# Binder mutations at a charged helical face of a PA2169 family protein

A helical surface crowded with glutamate, lysine and arginine poses a chemical problem for a binder. These side chains are flexible and well hydrated, so burying one costs energy unless it finds a polar partner, and only scattered nonpolar residues lie between them. The target here, a PA2169 family four-helix-bundle protein from Bacteroidota, presents such a surface to an 84-residue minibinder.

Target sequence: MEESSKKIVATLNDLIQINNDRREGYKVAVAEISDPVLQELFARHSLQSEVFAAELEKQVIELQGEPVEGTRTDGKIFRIWMDIKAALSGNDRKAILNSCEYGEDVALRTYEEALMADVILPVPARQIISKQKRELQEAHNTIKTLRDAPASSARHVF

Starting binder: MREALKSILSSGEEFLRAGGKLSEKSAKRRVSVDDALALFDAMESAESAEEAEKLLKDFKKKHPNVSDSTIIYFQVLINRKKQQ

Predicted starting complex, target first:
């Protein structure tokens, strides 16, 4: 595999890791949260990341690379999901949403870095990363809106 | 929920139809948009949460490798019926 292809595969695998972590984090949050509005949202975000990871995996395979599997415990996203798990135990809606918003920011930053990297992404990879980033921006905005809304308005979901 | 499910799953199907190959594991986990929406519609028409639970159980038998995230999405729908 050429050196540039190795860098592209590594970039795609970083995004796969982010999505594997995001998928699992929201999966745990659905099981722990009692708010039905947040249950629907968290289930949606978990499934979204599963699809995102699969789309990125296709790109890795087309470059004859090896897609990463599973989550990563080496720190970048791990601490965020630890904070979400702690907030879930306390039933602190604002703390949960603050941690989710921060996790969405980290994901968005990682996507931005992938698009700004020195390596030239093949057109299909760039297109899917850009599409996923737009959808993550929408997810982030939804989390922020719910965090900033009064608790009594939880029955109104965008 | 139906529109979100359709949008999310359709994005993945469109990308796969452009050619290319998933890992064997990922390919086995895929549920078609049509199958997922058919289950969604059947569960929305169900008269009780118990009927919806049976529909999901039967779906899991047809799709033994279906992902946890897909199952959880439908479990939230069942939870809504229990709260009615």
């Amino acid at each position: 595999m050429e050196e540039s292809s190795k860098k592209i595969v590594a970039t795609l695998n970083d995004l796969i890791q982010i999505n594997n972590d995001r998928r699992e984090g929201y999966k745990v949050a659905v099981a722990e949260i009692s708010d039905p509005v947040l249950q629907e949202l968290f289930a949606r975000h978990s499934l979204q990341s599963e699809v995102f990871a699969a789309e990125l995996e296709k790109q890795v395979i087309e470059l004859q690379g090896e897609p990463v599997e599973g989550t990563r415990t080496d720190g970048k996203i791990f601490r965020i999901w630890m904070d979400i798990k702690a907030a879930l135990s306390g039933n602190d809606r604002k703390a949960i949403l603050n941690s989710c918003e921060y996790g969405e920011d980290v994901a968005l930053r990682t996507y931005e870095e992938a698009l700004m990297a020195d390596v030239i992404l093949p057109v299909p990879a760039r297109q899917i990363i850009s599409k996923q980033k737009r959808e993550l921006q929408e997810a982030h905005n939804t989390i922020k809106t719910l965090r900033d809304a009064p608790a009594s308005s939880a029955r109104h979901v965008f | 929920m139906r529109e979100a499910l359709k949008s999310i799953l359709s994005s993945g199907e469109e990308f796969l139809r452009a050619g290319g190959k998933l890992s064997e594991k990922s390919a086995k986990r895929r549920v078609s948009v049509d199958d997922a929406l058919a289950l969604f519609d059947a569960m929305e028409s169900a008269e009780s949460a118990e009927e919806a639970e049976k529909l999901l159980k039967d779906f899991k038998k047809k799709h033994p490798n279906v992902s946890d995230s897909t199952i959880i999405y439908f479990q939230v729908l069942i939870n809504r019926k229990k709260q009615q």

All structures and effects on binding described here come from computation, and none has been measured. Mutations are always in the binder. Each mutant is built on and ranked against the template, the best design so far, which is initially the starting binder.

## The helices and loops around the site

Mutant 1 combines p.Gly12Asn, p.Ser23His and p.Val76Tyr. In the template, the Gly12 backbone in helix 1 hydrogen-bonds to target Glu55, loop residue Ser23 hydrogen-bonds to target Glu57, and Val76 in helix 5 rests against target Gln39 and Glu40. The mutant ranks far lower, and no reliable binding arrangement emerges. All three side chains grow, so crowding is plausible, but no single mutation can be blamed.

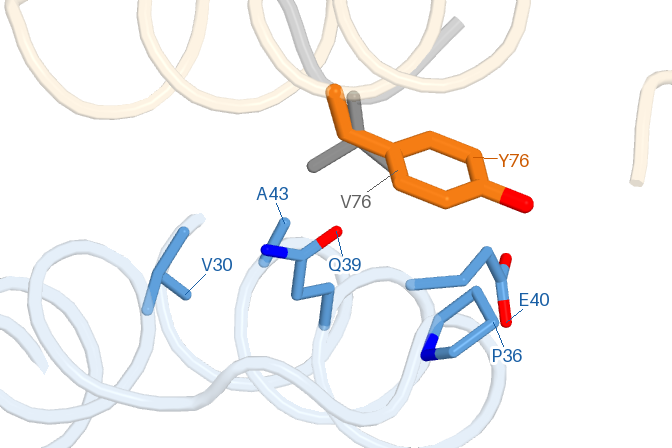
The p.Val76Tyr site with target Val30, Gln39, Glu40 and Ala43, showing the old side chain in gray, the new in orange and target residues in blue. Here and below, any dashes link polar atoms that lie close in one sampled model; the description keeps to bonds found in a majority of the models.

Mutant 2 carries p.Lys54Gln in helix 4, where the lysine makes no lasting contact with the target. The rank is essentially unchanged. Glutamine also stays clear of the target, which suggests that this charge matters little to the interface.

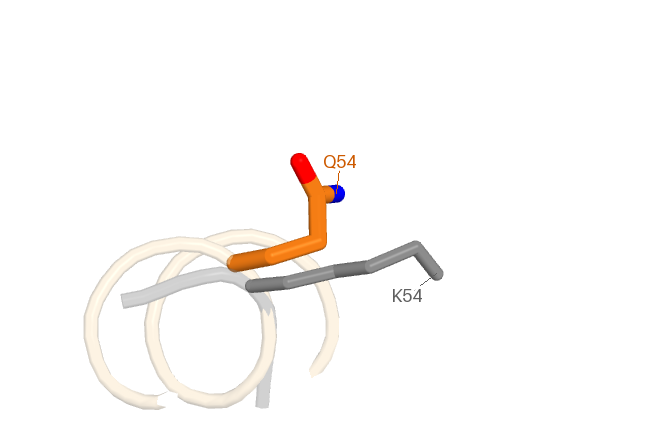
The p.Lys54Gln site, with no target residue close enough to draw.

Mutant 3 pairs p.Ser23Tyr with p.Asp68Glu, replacing the hydrogen-bond partner of target Glu57 and the helix 5 aspartate that forms a salt bridge with target Lys27. It ranks level with the template. Tyr23 finds no stable partner, while Glu68 keeps the bridge and also packs along the lysine. Binder Tyr73 gains contact with target Glu40, as Ser69 and Ile72 each lose an interaction. Retaining the carboxylate probably preserves what matters at position 68.

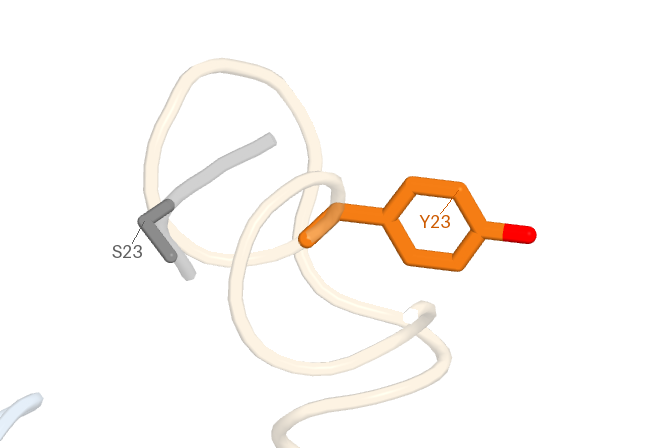
The p.Ser23Tyr site, with the old binder overlaid on the new pose and no target residue near enough to draw.

In mutant 4, p.Leu16Gln alters a helix 1 residue that only grazes target Lys58, and p.Ser69Asp alters a helix 5 residue that hydrogen-bonds to target Ser46 and packs against it and Leu47. The rank hardly moves. Gln16 remains marginal, whereas Asp69 keeps the serine's contacts and adds a salt bridge to target Arg23. It also lies against target Glu50, which loses its hydrogen bond from binder Ser67. The nearby like charge may cancel the benefit of the bridge.

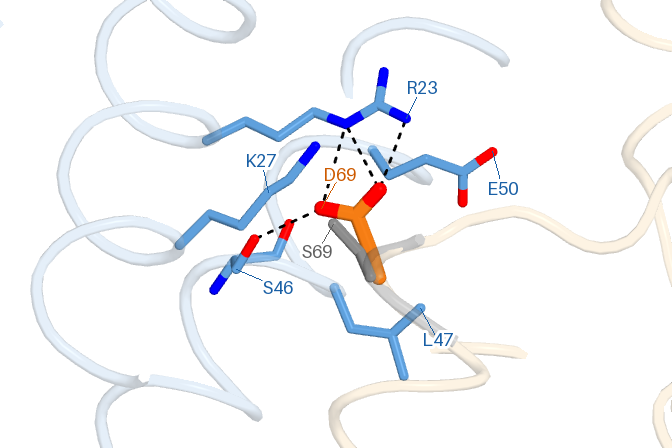
The p.Ser69Asp site with target Arg23, Ser46, Leu47 and Glu50.

Mutant 5 has p.Ser23His alone, again replacing the serine bonded to target Glu57. It ranks alongside the template. Histidine trades that bond for packing on target Lys58 and Ile61. The position appears tolerant, and this mutation by itself cannot account for mutant 1.

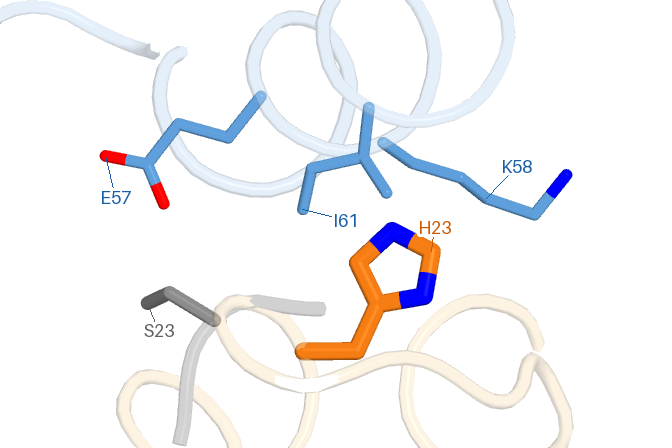
The p.Ser23His site with target Glu57, Lys58 and Ile61.

Mutant 6 introduces p.Lys25Arg in helix 2, where the lysine brushes target Glu69. No appreciable change in rank follows. Arginine packs against the glutamate without forming a salt bridge, and such a peripheral contact probably adds little. The starting binder remains the template.

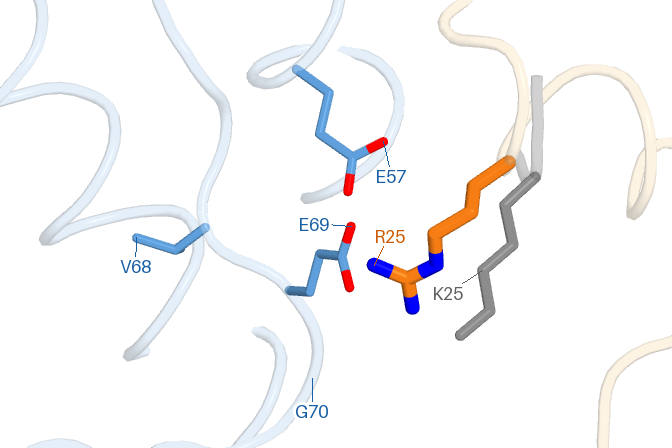
The p.Lys25Arg site with target Glu57, Val68, Glu69 and Gly70.

## The Leu47 patch and its borders

Mutant 7 brings together p.Ala18Tyr, p.Gly20Ala and p.Tyr73Gln. Both loop residues lie just within reach of target Lys58, Gly20 also of Glu62, while Tyr73 in helix 5 covers target Ala43, Arg44 and Leu47. This mutant ranks lower. Tyr18 packs on the lysine, and Ala20 has no steady partner. Gln73 hydrogen-bonds to the target Ala43 backbone and still meets Leu47, but no longer covers Arg44. Losing the broad aromatic face is a likely cost, although the loop mutations may contribute.

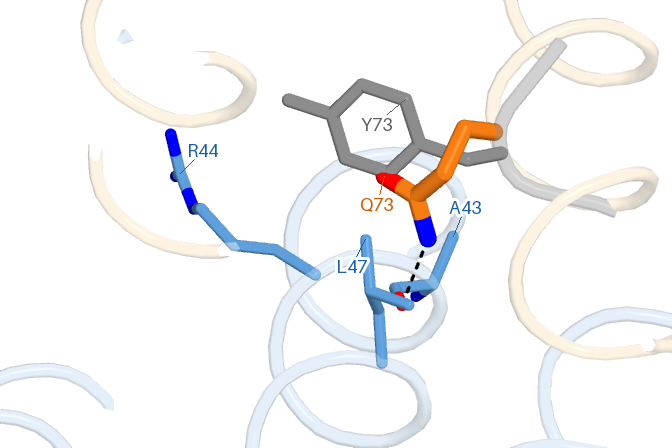
The p.Tyr73Gln site with target Ala43, Arg44 and Leu47.

With p.Asp68Tyr, mutant 8 replaces only the aspartate paired with target Lys27. It ranks far below the template. Tyrosine makes no persistent target contact, and small gains by binder Phe15 and Tyr73 do not compensate. Since glutamate was tolerated here, the likely requirement is a negative charge facing the lysine.

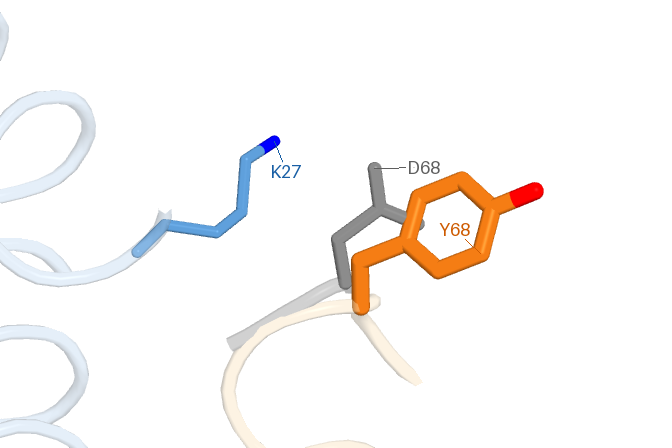
The p.Asp68Tyr site with target Lys27.

Mutant 9 carries p.Leu5Gln, p.Ile8Val and p.Tyr73His. In helix 1, Leu5 skims target Leu47, and Ile8 nestles among target Arg44, Leu47, Gln48 and Val51. Tyr73 covers the same patch from helix 5. The mutant ranks much lower, and its position on the target cannot be modelled with confidence. Each mutation removes nonpolar surface around target Leu47, so together they may undo the hydrophobic center of the interface.

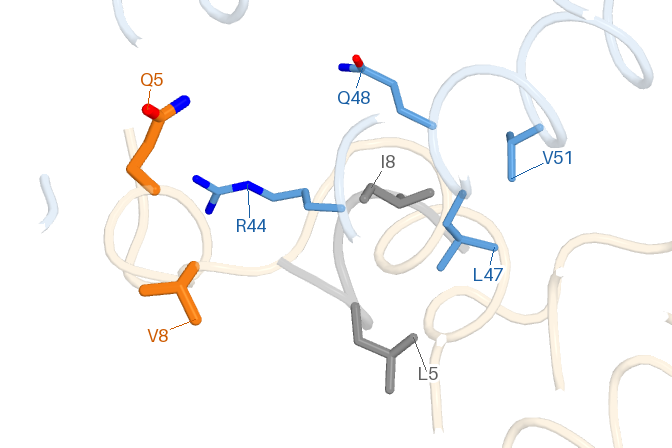
The p.Ile8Val and p.Leu5Gln sites with target Arg44, Leu47, Gln48 and Val51, the mutant overlaid on the earlier design's pose.

Mutant 10 has the single mutation p.Arg30Phe, at a loop position with no consistent target contact. It ranks higher and becomes the template. The ring settles on target Glu50, Val51 and Ala54. Binder Ser67 also packs on target Glu50, while Ser23 loses its hydrogen bond. Phenylalanine probably helps by covering nonpolar surface that arginine left unused.

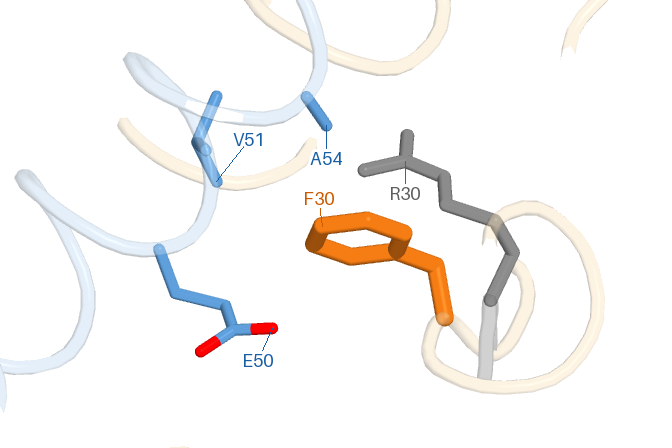
The p.Arg30Phe site with target Glu50, Val51 and Ala54.

Mutant 11 combines p.Ser26Gln, p.Ile72Leu and p.Leu77Ala. Ser26 in helix 2 hydrogen-bonds to target Glu57. In helix 5, Ile72 lies on target Lys27 and Val30, and Leu77 has no regular partner. The mutant ranks about even with the template. Gln26 keeps the hydrogen bond and adds another to the target Ala54 backbone, Leu72 extends to target Ala43, and Ala77 stays out of contact. These added contacts yield no net predicted gain.

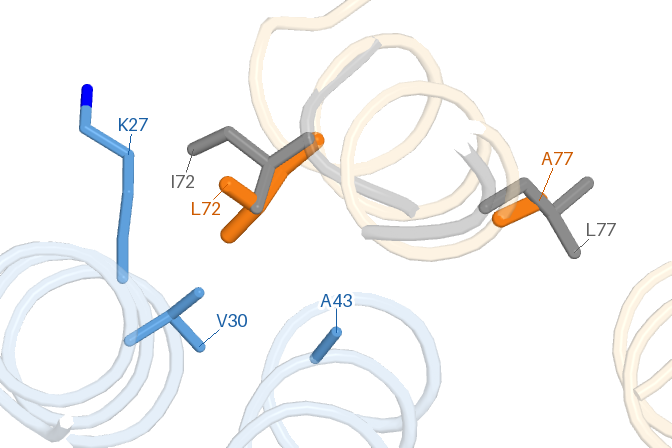
The p.Ile72Leu and p.Leu77Ala sites with target Lys27, Val30 and Ala43.

In mutant 12, p.Ala4Val enlarges a helix 1 residue that sits against target Arg44. The mutant ranks lower. Valine touches the same arginine, so the contacts offer no explanation. Its branched side chain may fit less comfortably, or may favor the helix less than alanine does.

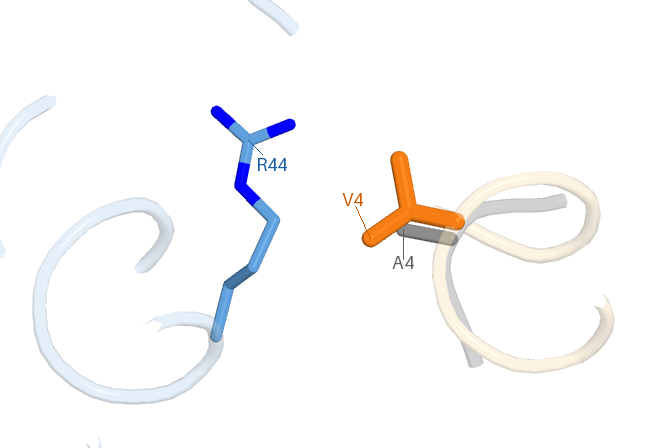
The p.Ala4Val site with target Arg44.

## Helix 5 and the Ala54 to Lys58 flank

Mutant 13 carries p.Phe15Val, p.Thr70Leu and p.Leu77Ala. Phe15 in helix 1 spreads over target Glu55, Lys58, Gln59 and Ile128, with a backbone hydrogen bond to Lys58. In helix 5, Thr70 scarcely reaches target Leu47, and Leu77 is unengaged. The mutant ranks above the template and replaces it, carrying all three mutations forward. Val15 retains the backbone bond and the packing on target Glu55 and Ile128. Leu70 now packs on target Leu47, and Ala77 contacts nothing. The leucine pairing is an attractive explanation, but no mutant isolates it.

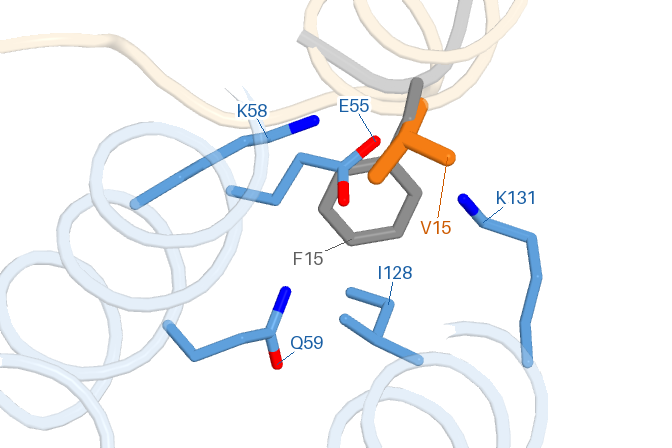
The p.Phe15Val site with target Glu55, Lys58, Gln59, Ile128 and Lys131.

Mutant 14 joins p.Phe30Leu, at the ring lying on target Glu50, Val51 and Ala54, with p.Val76Leu, at the valine beside target Gln39 and Glu40. The rank stays about where it was. Leu30 only grazes the ring's former partners, and Leu76 shifts to target Val30 and Gln39. The salt bridge between binder Arg80 and target Glu40 disappears. Unless the two mutations offset each other, close aromatic packing at position 30 is not essential.

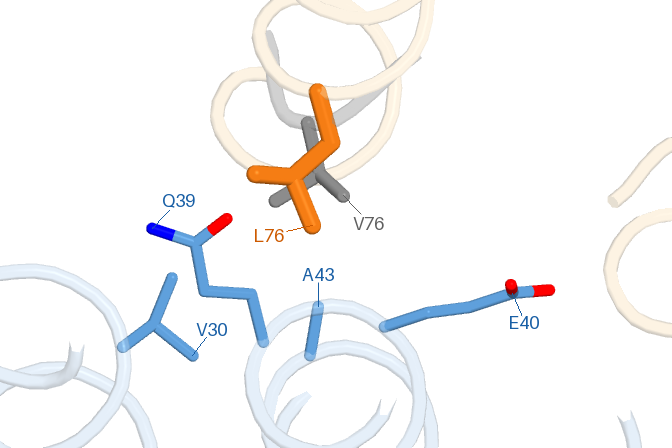
The p.Val76Leu site with target Val30, Gln39, Glu40 and Ala43.

Mutant 15 introduces p.Leu70Ala and p.Tyr73Ala. In this template, Leu70 packs on target Leu47, and Tyr73 on target Ala43 and Arg44. The mutant ranks far lower. Each alanine makes only a glancing contact, and binder Ile8, Ser11 and Leu16 also lose interactions. Truncating both side chains probably leaves a hollow at the center that loosens helix 1 on the target as well.

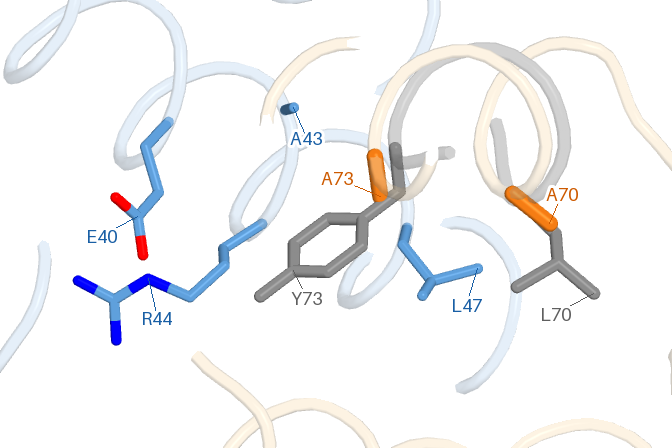
The p.Tyr73Ala and p.Leu70Ala sites with target Glu40, Ala43, Arg44 and Leu47.

Mutant 16 changes two neighbors in helix 2, p.Ser26Gln and p.Ala27Glu. The serine hydrogen-bonds to target Glu57, and the alanine has no fixed partner. This mutant ranks higher and is the next template. Gln26 bonds instead to the target Ala54 backbone, while Glu27 makes no steady contact. The binder's Gly12 backbone regains its bond to target Glu55, although Phe30 lifts off target Glu50 and Val51. A backbone partner may anchor the helix better than a mobile side chain does, but Gln26 brought no net gain in mutant 11, so Glu27 or the changed template may matter.

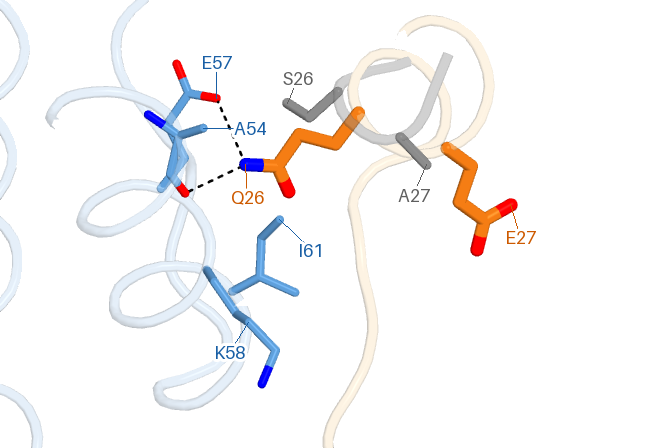
The p.Ser26Gln and p.Ala27Glu sites with target Ala54, Glu57, Lys58 and Ile61.

Mutant 17 has p.Ile72Met, replacing the isoleucine on target Lys27 and Val30. Its rank is comparable to the template's. Methionine keeps both contacts and reaches target Ala43, as leucine did. The position seems to accept several nonpolar shapes without rewarding the extra reach.

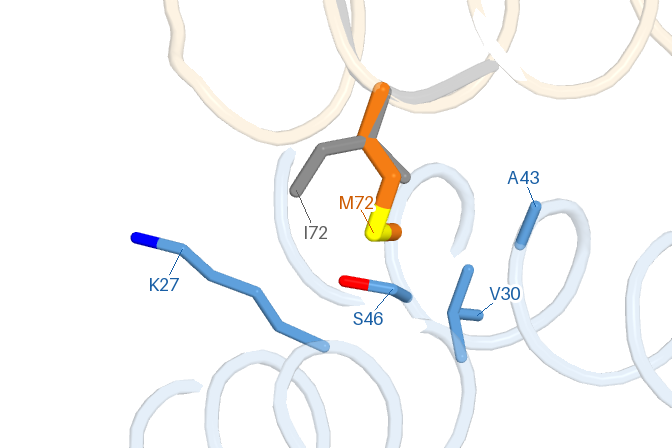
The p.Ile72Met site with target Lys27, Val30, Ala43 and Ser46.

Mutant 18 combines p.Leu5Val in helix 1 with p.Leu22Trp in a loop, where the leucines lightly touch target Leu47 and Lys58, respectively. It ranks lower. Val5 remains marginal and Trp22 packs on the lysine, but binder Tyr73 loses contact with target Leu47. Either mutation might shift the binder enough to weaken that central packing.

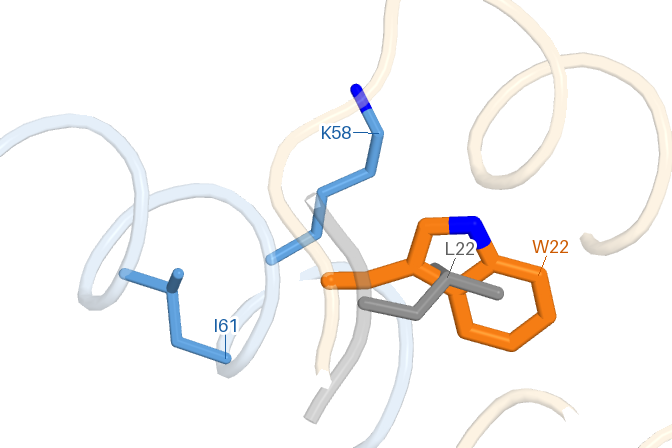
The p.Leu22Trp site with target Lys58 and Ile61.

## The interface as a whole

The best design is mutant 16, which ranks far above the starting binder and has a confidently predicted interface. It carries p.Phe15Val, p.Ser26Gln, p.Ala27Glu, p.Arg30Phe, p.Thr70Leu and p.Leu77Ala.

Final binder: MREALKSILSSGEEVLRAGGKLSEKQEKRFVSVDDALALFDAMESAESAEEAEKLLKDFKKKHPNVSDSLIIYFQVAINRKKQQ

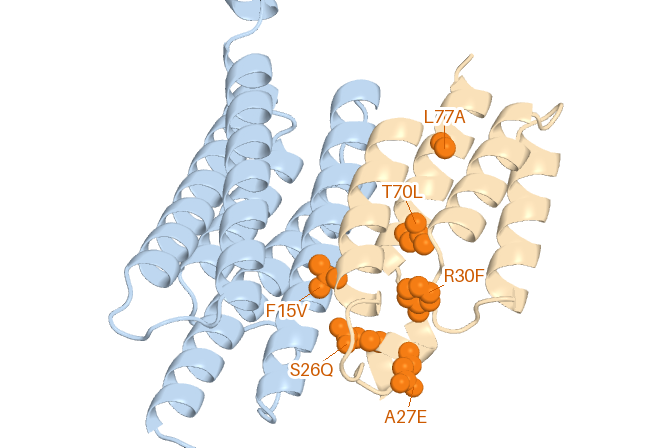
The whole final complex, with the target in pale blue, the binder in pale orange and side chains that differ from the start as orange spheres.

The predictions favor a nonpolar center over target Ala43, Arg44, Leu47 and Val51, supplied by binder Ile8, Leu9, Leu70 and Tyr73. Every mutant that replaces Tyr73 ranks lower, though always with other mutations present. The clearest single preferences are an acidic residue at binder position 68, facing target Lys27, and alanine over valine at position 4, beside target Arg44.

On the flank, the models favor a hydrophobic residue over arginine at binder position 30, although its packing does not hold steady in the final design. That design also hydrogen-bonds to target Ala54 through Gln26, and to target Glu55 and Lys58 through backbone groups in and just after helix 1. Binder position 72 accepts isoleucine, leucine or methionine, while positions 23, 25 and 54 tolerate the changes tried.

The predictions argue against removing the charge at binder position 68, shrinking the side chains around target Leu47 or making them polar, and assuming that extra bulk at the rim will improve binding.